Design review of a minibinder against a DUF4138 domain protein

The binder covers a patch of strands, loops and helix on a DUF4138 domain-containing protein from an unclassified Daejeonella, where arginines and lysines lie among hydrophobic and acidic side chains. None of these binders has been made or tested, and all structures and binding effects are predictions.

Target sequence: MKTYHLIMLLALLSAGSAVAQESRYTSAFNSSNKQSLINSKDLAKTIAGFKFSRLVKDKEGNISADLNKVLIHQGSFYFKFRLSNRSPIPYDIDFIRFYIRDLKAAKRTVTQEQEVYPEPVFGKELVAVAPMDRKIKVFRLTKFTVPDDKALFIEVYEKNGARHVYLKVSRSDIENARTVK

Starting binder, 71 residues: MKAKAEVEIDGKLYPFTVNVDSDDDDPIVKPTFDPDTNTVTVKVTVDDDNGTRKVYKTFPLTDNGEYTAND

Predicted starting complex, target first:
């Protein structure tokens, strides 16, 4: 164990090694990340129990996607998502994608997209929706803003099918997010 | 809330209502006729604080056309 004389006195570590100091920093960082995720999952369960307040909807045949009014808590946005299958055909999900995209794509030959990766914090893995059934998920994104000329899109693609749905979330929808205390 | 469904059986429409203790205003409602028992089962899927909840009510088709049940 090798330590410099005065640095460790404020840490309340007895002549701790540099290894012990690095281990404590690593542990504190990992503990903070785990606690933040646990708190987000507890909040997401509460959010899942709120009455659905539809902000936007898209429908392709008998498949519909609904998004709840955007919620914000302690610098994170929460997206409550509902996917309903009112058909006799199972809806197998290929992917769900969040991305920020230009609104004026008609004047450009290349669409600029920036994919974003929310953390799923409520609901089982969303792999399929059985006939005449629905699934709910809550996604978390750390604080972000949307440029004036862009919007956030949520895209759901069917695996081995063509029933795709798209949700557009405007800058104002995000900036008007309701605070959850 | 009131979940409503209709089933046509031999040219006759049978309306059903299932009262569900939920504030979901967009439920999924699926009636199923069983000809072996001459019954209709109405499945109601609503949101709840654990994701979704499913309510099933079975109606024998022997009444004079009022098919209402509570959750």
């Amino acid at each position: 164990m090798k330590t410099y004389h005065l640095i460790m006195l404020l840490a309340l570590l007895s002549a701790g090694s540099a290894v012990a100091q690095e281990s404590r920093y690593t542990s504190a960082f990992n503990s903070s990340n785990k606690q933040s995720l646990i708190n987000s999952k507890d909040l997401a369960k509460t959010i899942a129990g709120f009455k659905f307040s539809r902000l936007v909807k898209d429908k392709e045949g008998n498949i519909s996607a609904d998004l709840n009014k955007v919620l914000i808590h302690q610098g994170s946005f929460y997206f409550k998502f509902r996917l309903s299958n009112r058909s006799p055909i199972p809806y197998d999900i290929d992917f769900i994608r969040f991305y920020i995209r230009d609104l004026k794509a008609a004047k450009r030959t290349v669409t600029q997209e920036q994919e974003v990766y929310p953390e799923p914090v409520f609901g089982k893995e969303l792999v399929a929706v059985a006939p005449m059934d629905r699934k709910i998920k809550v996604f978390r994104l750390t604080k972000f803003t949307v440029p004036d000329d862009k919007a956030l899109f949520i895209e759901v693609y069917e695996k081995n099918g063509a029933r795709h749905v798209y949700l557009k979330v405007s800058r104002s929808d995000i900036e008007n997010a309701r605070t959850v205390k | 809330m009131k979940a409503k469904a209709e089933v046509e059986i031999d040219g006759k429409l049978y309306p059903f209502t299932v009262n569900v203790d939920s504030d979901d205003d967009d439920p999924i409602v699926k009636p199923t006729f069983d000809p072996d028992t001459n019954t209709v089962t109405v499945k109601v899927t609503v949101d709840d604080d654990n994701g979704t909840r499913k309510v099933y009510k079975t109606f024998p088709l022997t009444d004079n056309g009022e098919y209402t049940a509570n959750d």

Each variant is built on the baseline, the best design so far, and compared with it.

1. I28F+K30Y+T45R alters binder strands 3 and 4. Ile28 rests against target Arg86, Met132, Asp133 and Arg134, Lys30 touches target Met132, and Thr45 grazes the same patch. The predicted verdict is a large loss. No reliable binding pose emerges, perhaps because phenylalanine crowds the site or the new arginine repels target Arg134.

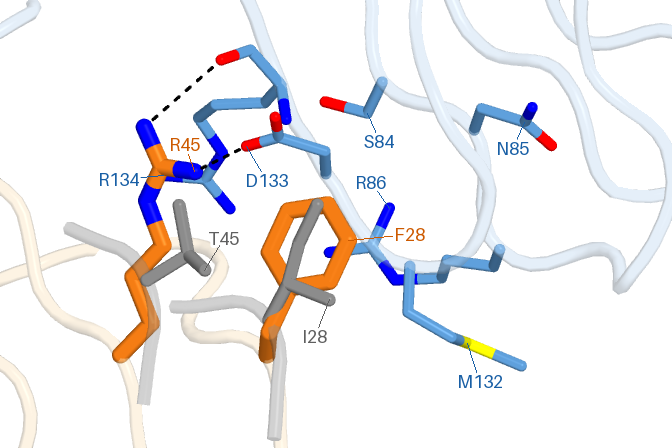
I28F and T45R near target Arg86, Met132 and Arg134, with old side chains gray, new ones orange and target residues blue. Dashes in these pictures mark polar contacts in a single prediction; the discussion ignores those that don't recur across predictions.

2. D24Y+K30Y+T52V replaces loop residue Asp24, which forms a salt bridge with target Arg134, along with Lys30 on target Met132 and Thr52 of strand 5 on target Arg134. The variant is classed as affinity-enhancing in prediction and becomes the baseline. In a shifted pose, Tyr24 lies against target Gly49 and Lys51 and hydrogen-bonds to the glycine's backbone. Tyr30 stays on target Met132, Val52 adds target Ile136, and binder Asp23 and Asp25 pair with target Lys51 and Arg82, respectively. These contacts plausibly outweigh the lost bridge.

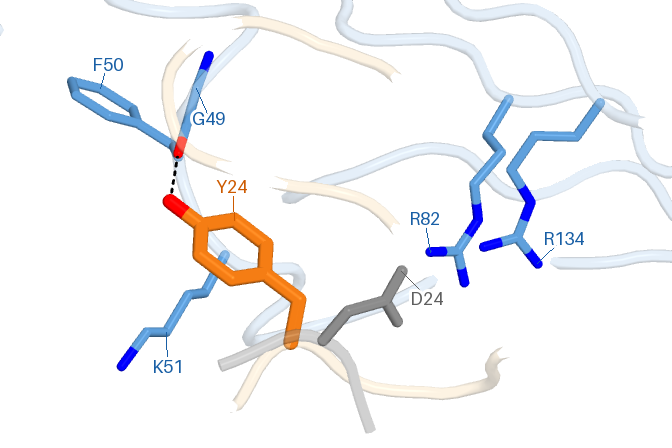
D24Y with target Gly49, Lys51, Arg82 and Arg134.

3. Y24F+T45P+D48Y changes Tyr24, bonded to target Gly49, Thr45, now resting on target Arg134, and loop residue Asp48, which skims target Ala48 and Gly49. In the modelled complex, the variant binds far less favorably than the baseline. It cannot be placed with confidence. Proline may disrupt strand 4, and phenylalanine lacks the hydrogen-bonding hydroxyl, but the effects are not separable.

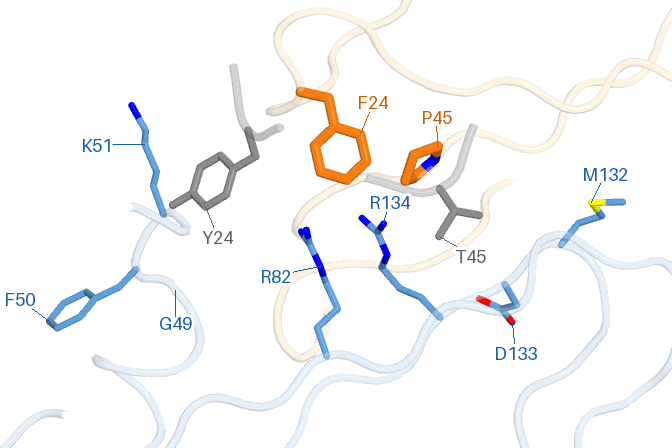
Y24F and T45P, laid onto the baseline pose, near target Gly49, Lys51 and Arg134.

4. Y24E+Y30I+D47W replaces the tyrosines on target Gly49 and Met132, plus Asp47 of strand 4, which bridges target Arg82 and Arg134. Predicted recognition of the target is much poorer. The pose is uncertain, and putting a bulky neutral ring where a carboxylate paired with those arginines is one likely cause.

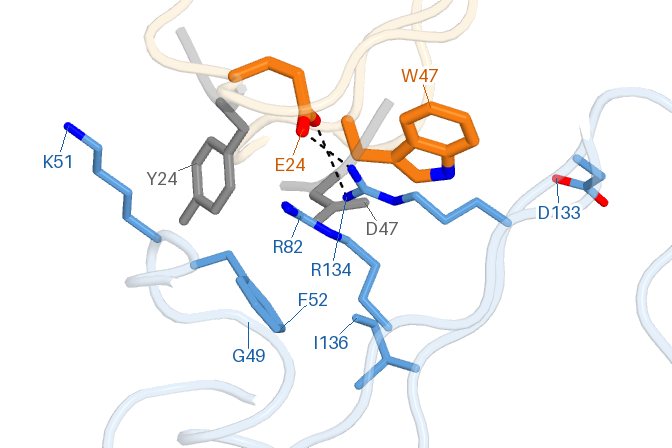
Y24E and D47W with target Lys51, Arg82 and Arg134.

5. D25W+D49Q+G51L changes the binder's loops. Asp25 pairs with target Arg82, Asp49 brushes target Gly49, and Gly51 just reaches target Ala48 and Ile136. For predicted binding, the combination is very harmful. The pose moves and Trp25 settles on target Arg54, while Gln49 stays marginal and Leu51 finds no lasting partner. Lost negative charge, or a loop strained without its glycine, could be responsible.

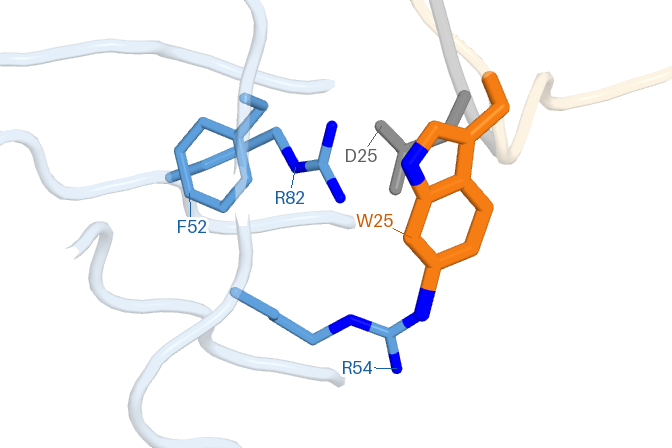
D25W with target Phe52, Arg54 and Arg82.

6. Y24G+D25W+D49E removes the ring lying on target Gly49 and Lys51, replaces the aspartate paired with target Arg82, and lengthens peripheral Asp49. The computed result is a loss. The binder shifts, with Gly24 making no stable contact, Trp25 lying against target Arg54, Asp66 and Arg82, and Glu49 remaining peripheral. Binder Asp26 also loses its bridge to target Arg134. Tryptophan packing apparently cannot repay what is given up.

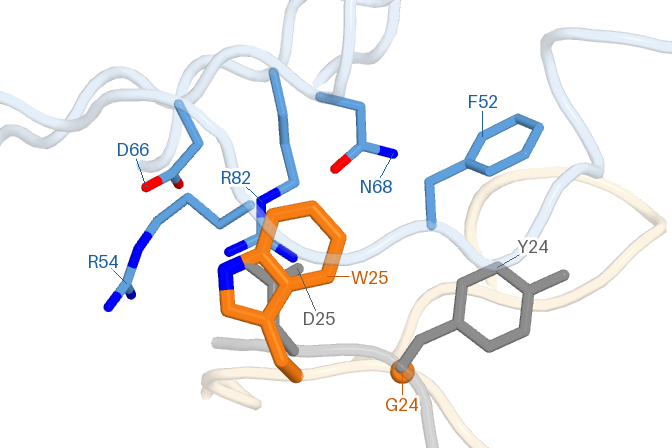
D25W and Y24G near target Arg54, Asp66 and Arg82, with the old binder laid onto the new pose.

7. D48A+N50Y+K54H alters Asp48 and Asn50, both loosely beside target Gly49, and Lys54 of strand 5, which pairs with target Asp133. The variant is predicted to be roughly affinity-neutral and is not kept. Tyr50 contacts target Lys45 and Phe122, His54 hydrogen-bonds to target Asp133, and binder Ala48 stays marginal. Added packing may offset the lost salt bridge.

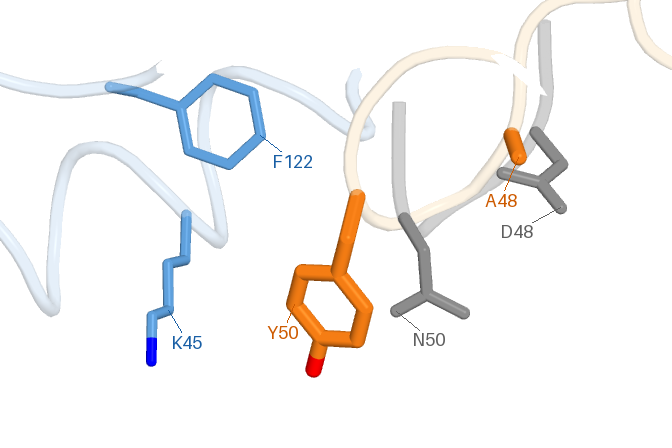
N50Y and D48A with target Lys45 and Phe122.

8. D26R+I28L+K54A reverses the charge of loop residue Asp26, which bridges target Arg82, Arg86 and Arg134 while lying near target Asp66. It also reshapes Ile28, on the patch around target Met132, and trims Lys54, the partner of target Asp133. Modelled binding is far less favorable than the baseline's. No dependable pose is found, and repulsion between Arg26 and the target arginines is the leading suspect.

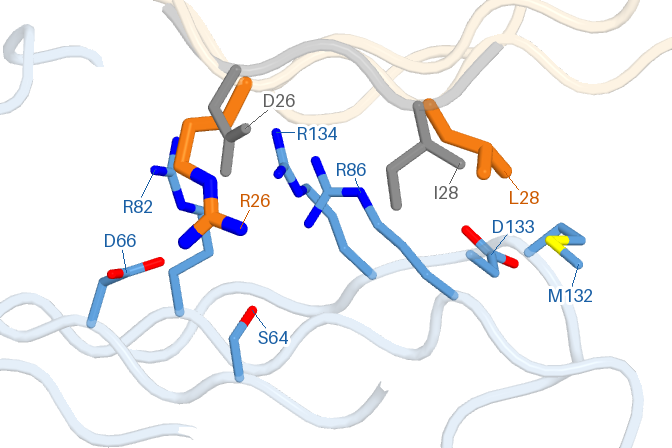
D26R and I28L, laid onto the baseline pose, near target Arg82, Arg86 and Arg134.

9. D47Y alone replaces the strand 4 aspartate that bridges target Arg82 and Arg134. Recognition is predicted to be much poorer. As with the variant carrying Trp47, the binder has no convincing placement, which suggests that this site needs a negative charge, a small side chain, or both.

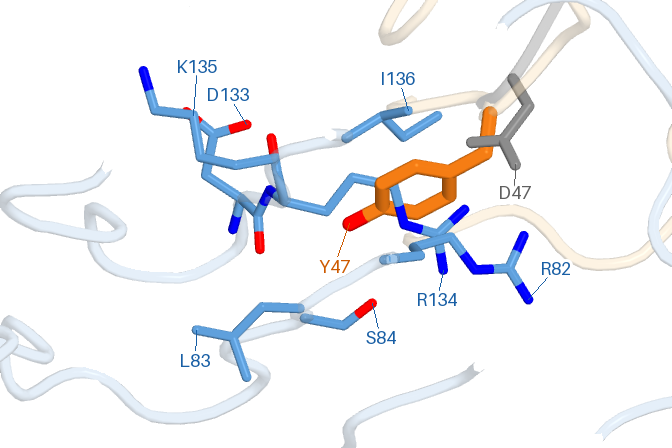
D47Y, laid onto the baseline pose, near target Arg82, Arg134 and Ile136.

10. Y24L puts an aliphatic side chain where tyrosine touches target Gly49 and Lys51. The substitution is very harmful to computed binding. The pose shifts, and Leu24 keeps target Lys51 but loses both packing and the hydrogen bond at target Gly49. Hydrophobicity alone seems insufficient here, though the contacts do not explain why the loss is so large.

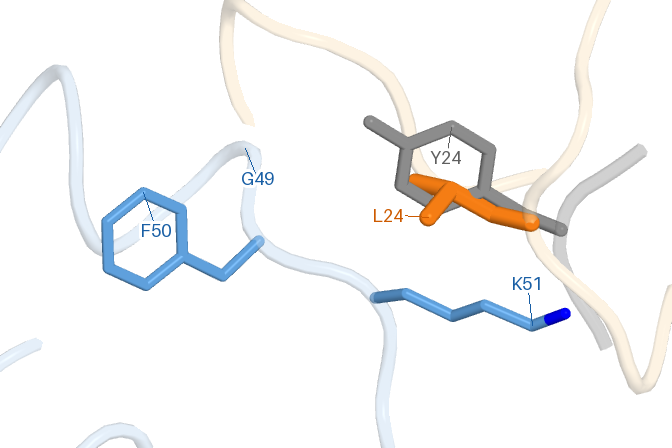
Y24L with target Gly49, Phe50 and Lys51.

11. D49E adds a methylene to a loop residue that only brushes target Gly49. The predicted verdict is a gain, and Glu49 joins the baseline. Its own contact remains slight, while binder Lys54 now also packs against target Asp133. The contacts offer no clear reason for the benefit, which the accompanying substitutions probably masked in variant 6.

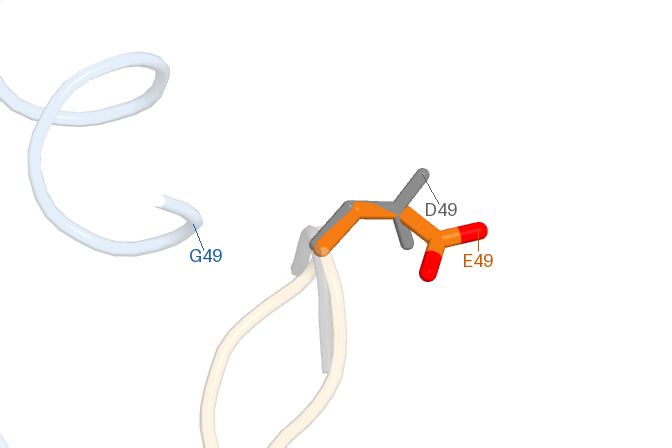
D49E beside target Gly49.

12. N64D adds a negative charge at a loop position with no persistent target contact. It is classed as about neutral for predicted affinity and is not carried forward. Asp64 also finds no partner, so it is probably too remote to matter.

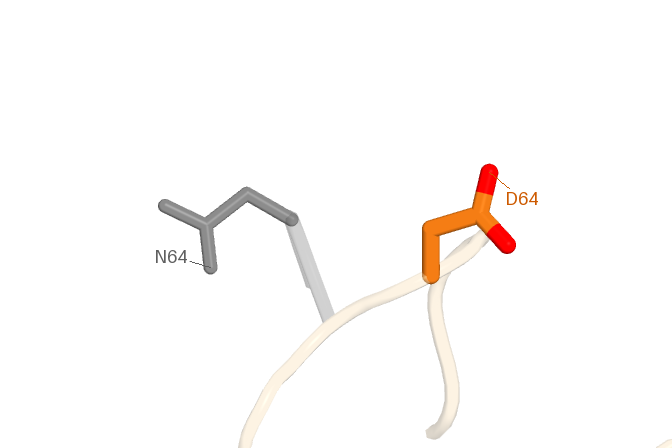
N64D, with the old binder laid onto the new pose and no target residue near enough to draw.

13. D48E lengthens the loop aspartate that skims target Ala48 and Gly49. In the modelled complex, it binds far less favorably than the baseline. Glu48 stays marginal and binder Lys54 loses its packing on target Asp133, yet other contacts appear, including a backbone hydrogen bond from Glu49 to target Gly49. These changes do not account for the loss.

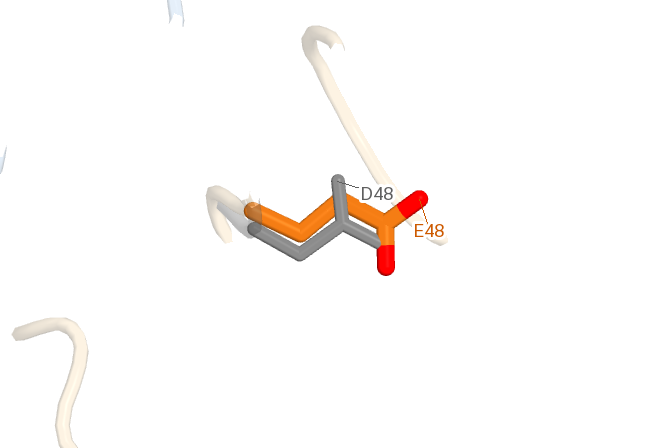
D48E, with no target residue near enough to draw.

14. K43L replaces a strand 4 lysine that hydrogen-bonds to the backbone of target Met132. Predicted recognition is essentially intact, and the baseline keeps its lysine. Leu43 hardly reaches the methionine, so that hydrogen bond appears to contribute little.

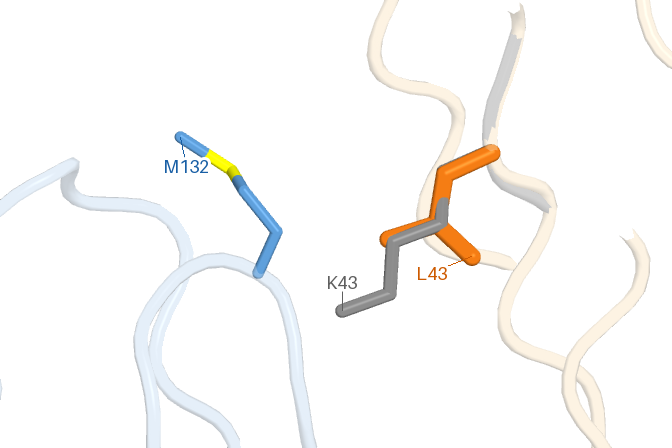
K43L near target Met132, with the old binder laid onto the new pose.

15. Y24D restores the starting aspartate in place of the tyrosine that bonds to target Gly49 and leans on target Lys51. For predicted binding, the reversion is harmful. Asp24 bridges target Arg82 and Arg134, but the pose shifts and binder Asp23 and Asp25 lose their own bridges. This isolates a benefit of Tyr24, which may position the loop so that its acidic neighbors can pair.

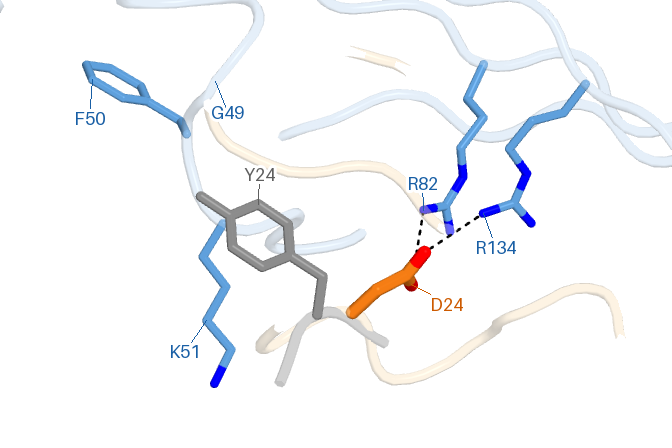
Y24D with target Gly49, Lys51, Arg82 and Arg134.

16. Y24D+Y30K+V52I reverts the tyrosines on target Gly49 and Met132 and enlarges Val52, which lies against target Arg134, Lys135 and Ile136. The computed verdict is a loss. Lys30 and Ile52 keep the same partners and Asp24 bridges target Arg134, but in the shifted pose binder Asp25 and Asp26 lose their bridges to target Arg82. Removing Tyr24 could by itself explain the result.

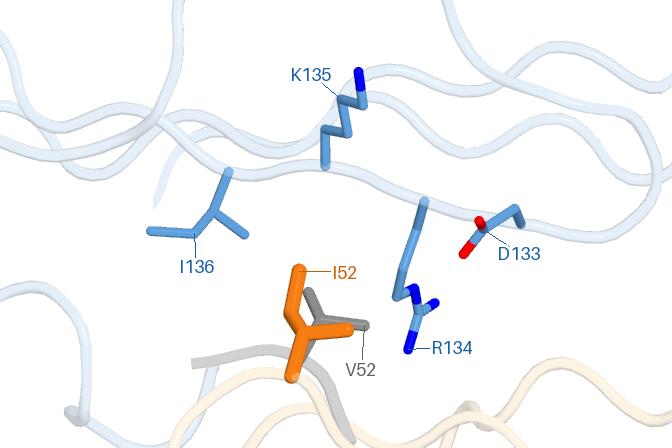
V52I with target Arg134, Lys135 and Ile136.

17. Y30D+T45V+N50Q changes Tyr30 on target Met132, Thr45 on target Arg134, and Asn50, which grazes target Phe122. The variant is predicted to be affinity-enhancing and becomes the baseline. Asp30 and Val45 keep those partners, Gln50 stays peripheral, and Tyr24 regains packing on target Gly49. Valine may suit the arginine's aliphatic stem, and aspartate the basic surface, but neither effect is isolated.

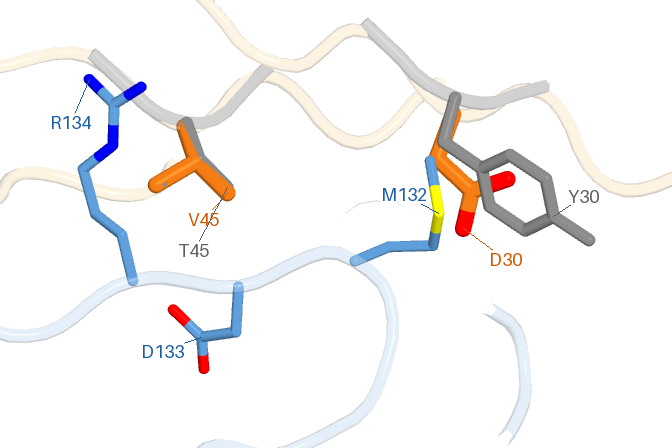
T45V and Y30D with target Met132, Asp133 and Arg134.

The best design overall is variant 17, which carries D24Y+K30D+T45V+D49E+N50Q+T52V relative to the start. It is predicted to bind far better than the starting binder, with a confidently modelled interface.

Final sequence: MKAKAEVEIDGKLYPFTVNVDSDYDDPIVDPTFDPDTNTVTVKVVVDDEQGVRKVYKTFPLTDNGEYTAND

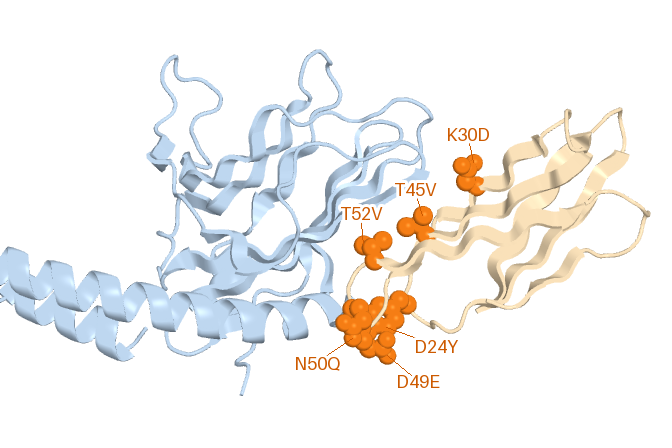
The whole final complex, with the target pale blue, the binder pale orange and side chains that differ from the start as orange spheres.

The predictions favor a binder that meets target Arg82, Arg86 and Arg134 with carboxylates at positions 25, 26 and 47, and target Lys51 with another at 23. Single substitutions give the clearest support to Asp47 and to Tyr24, which combines packing with a hydrogen bond to the target backbone. Compact hydrophobic side chains at 28, 45 and 52 cover the target stretch from Met132 to Ile136, although their separate contributions are unknown. Glutamate is preferred to aspartate at 49, while positions 30, 43 and 64 appear tolerant. The predictions argue against aromatics at 47, leucine or aspartate at 24, and glutamate at 48. On the weaker evidence of combined substitutions, they also disfavor tryptophan at 25, arginine at 26, and arginine or proline at 45.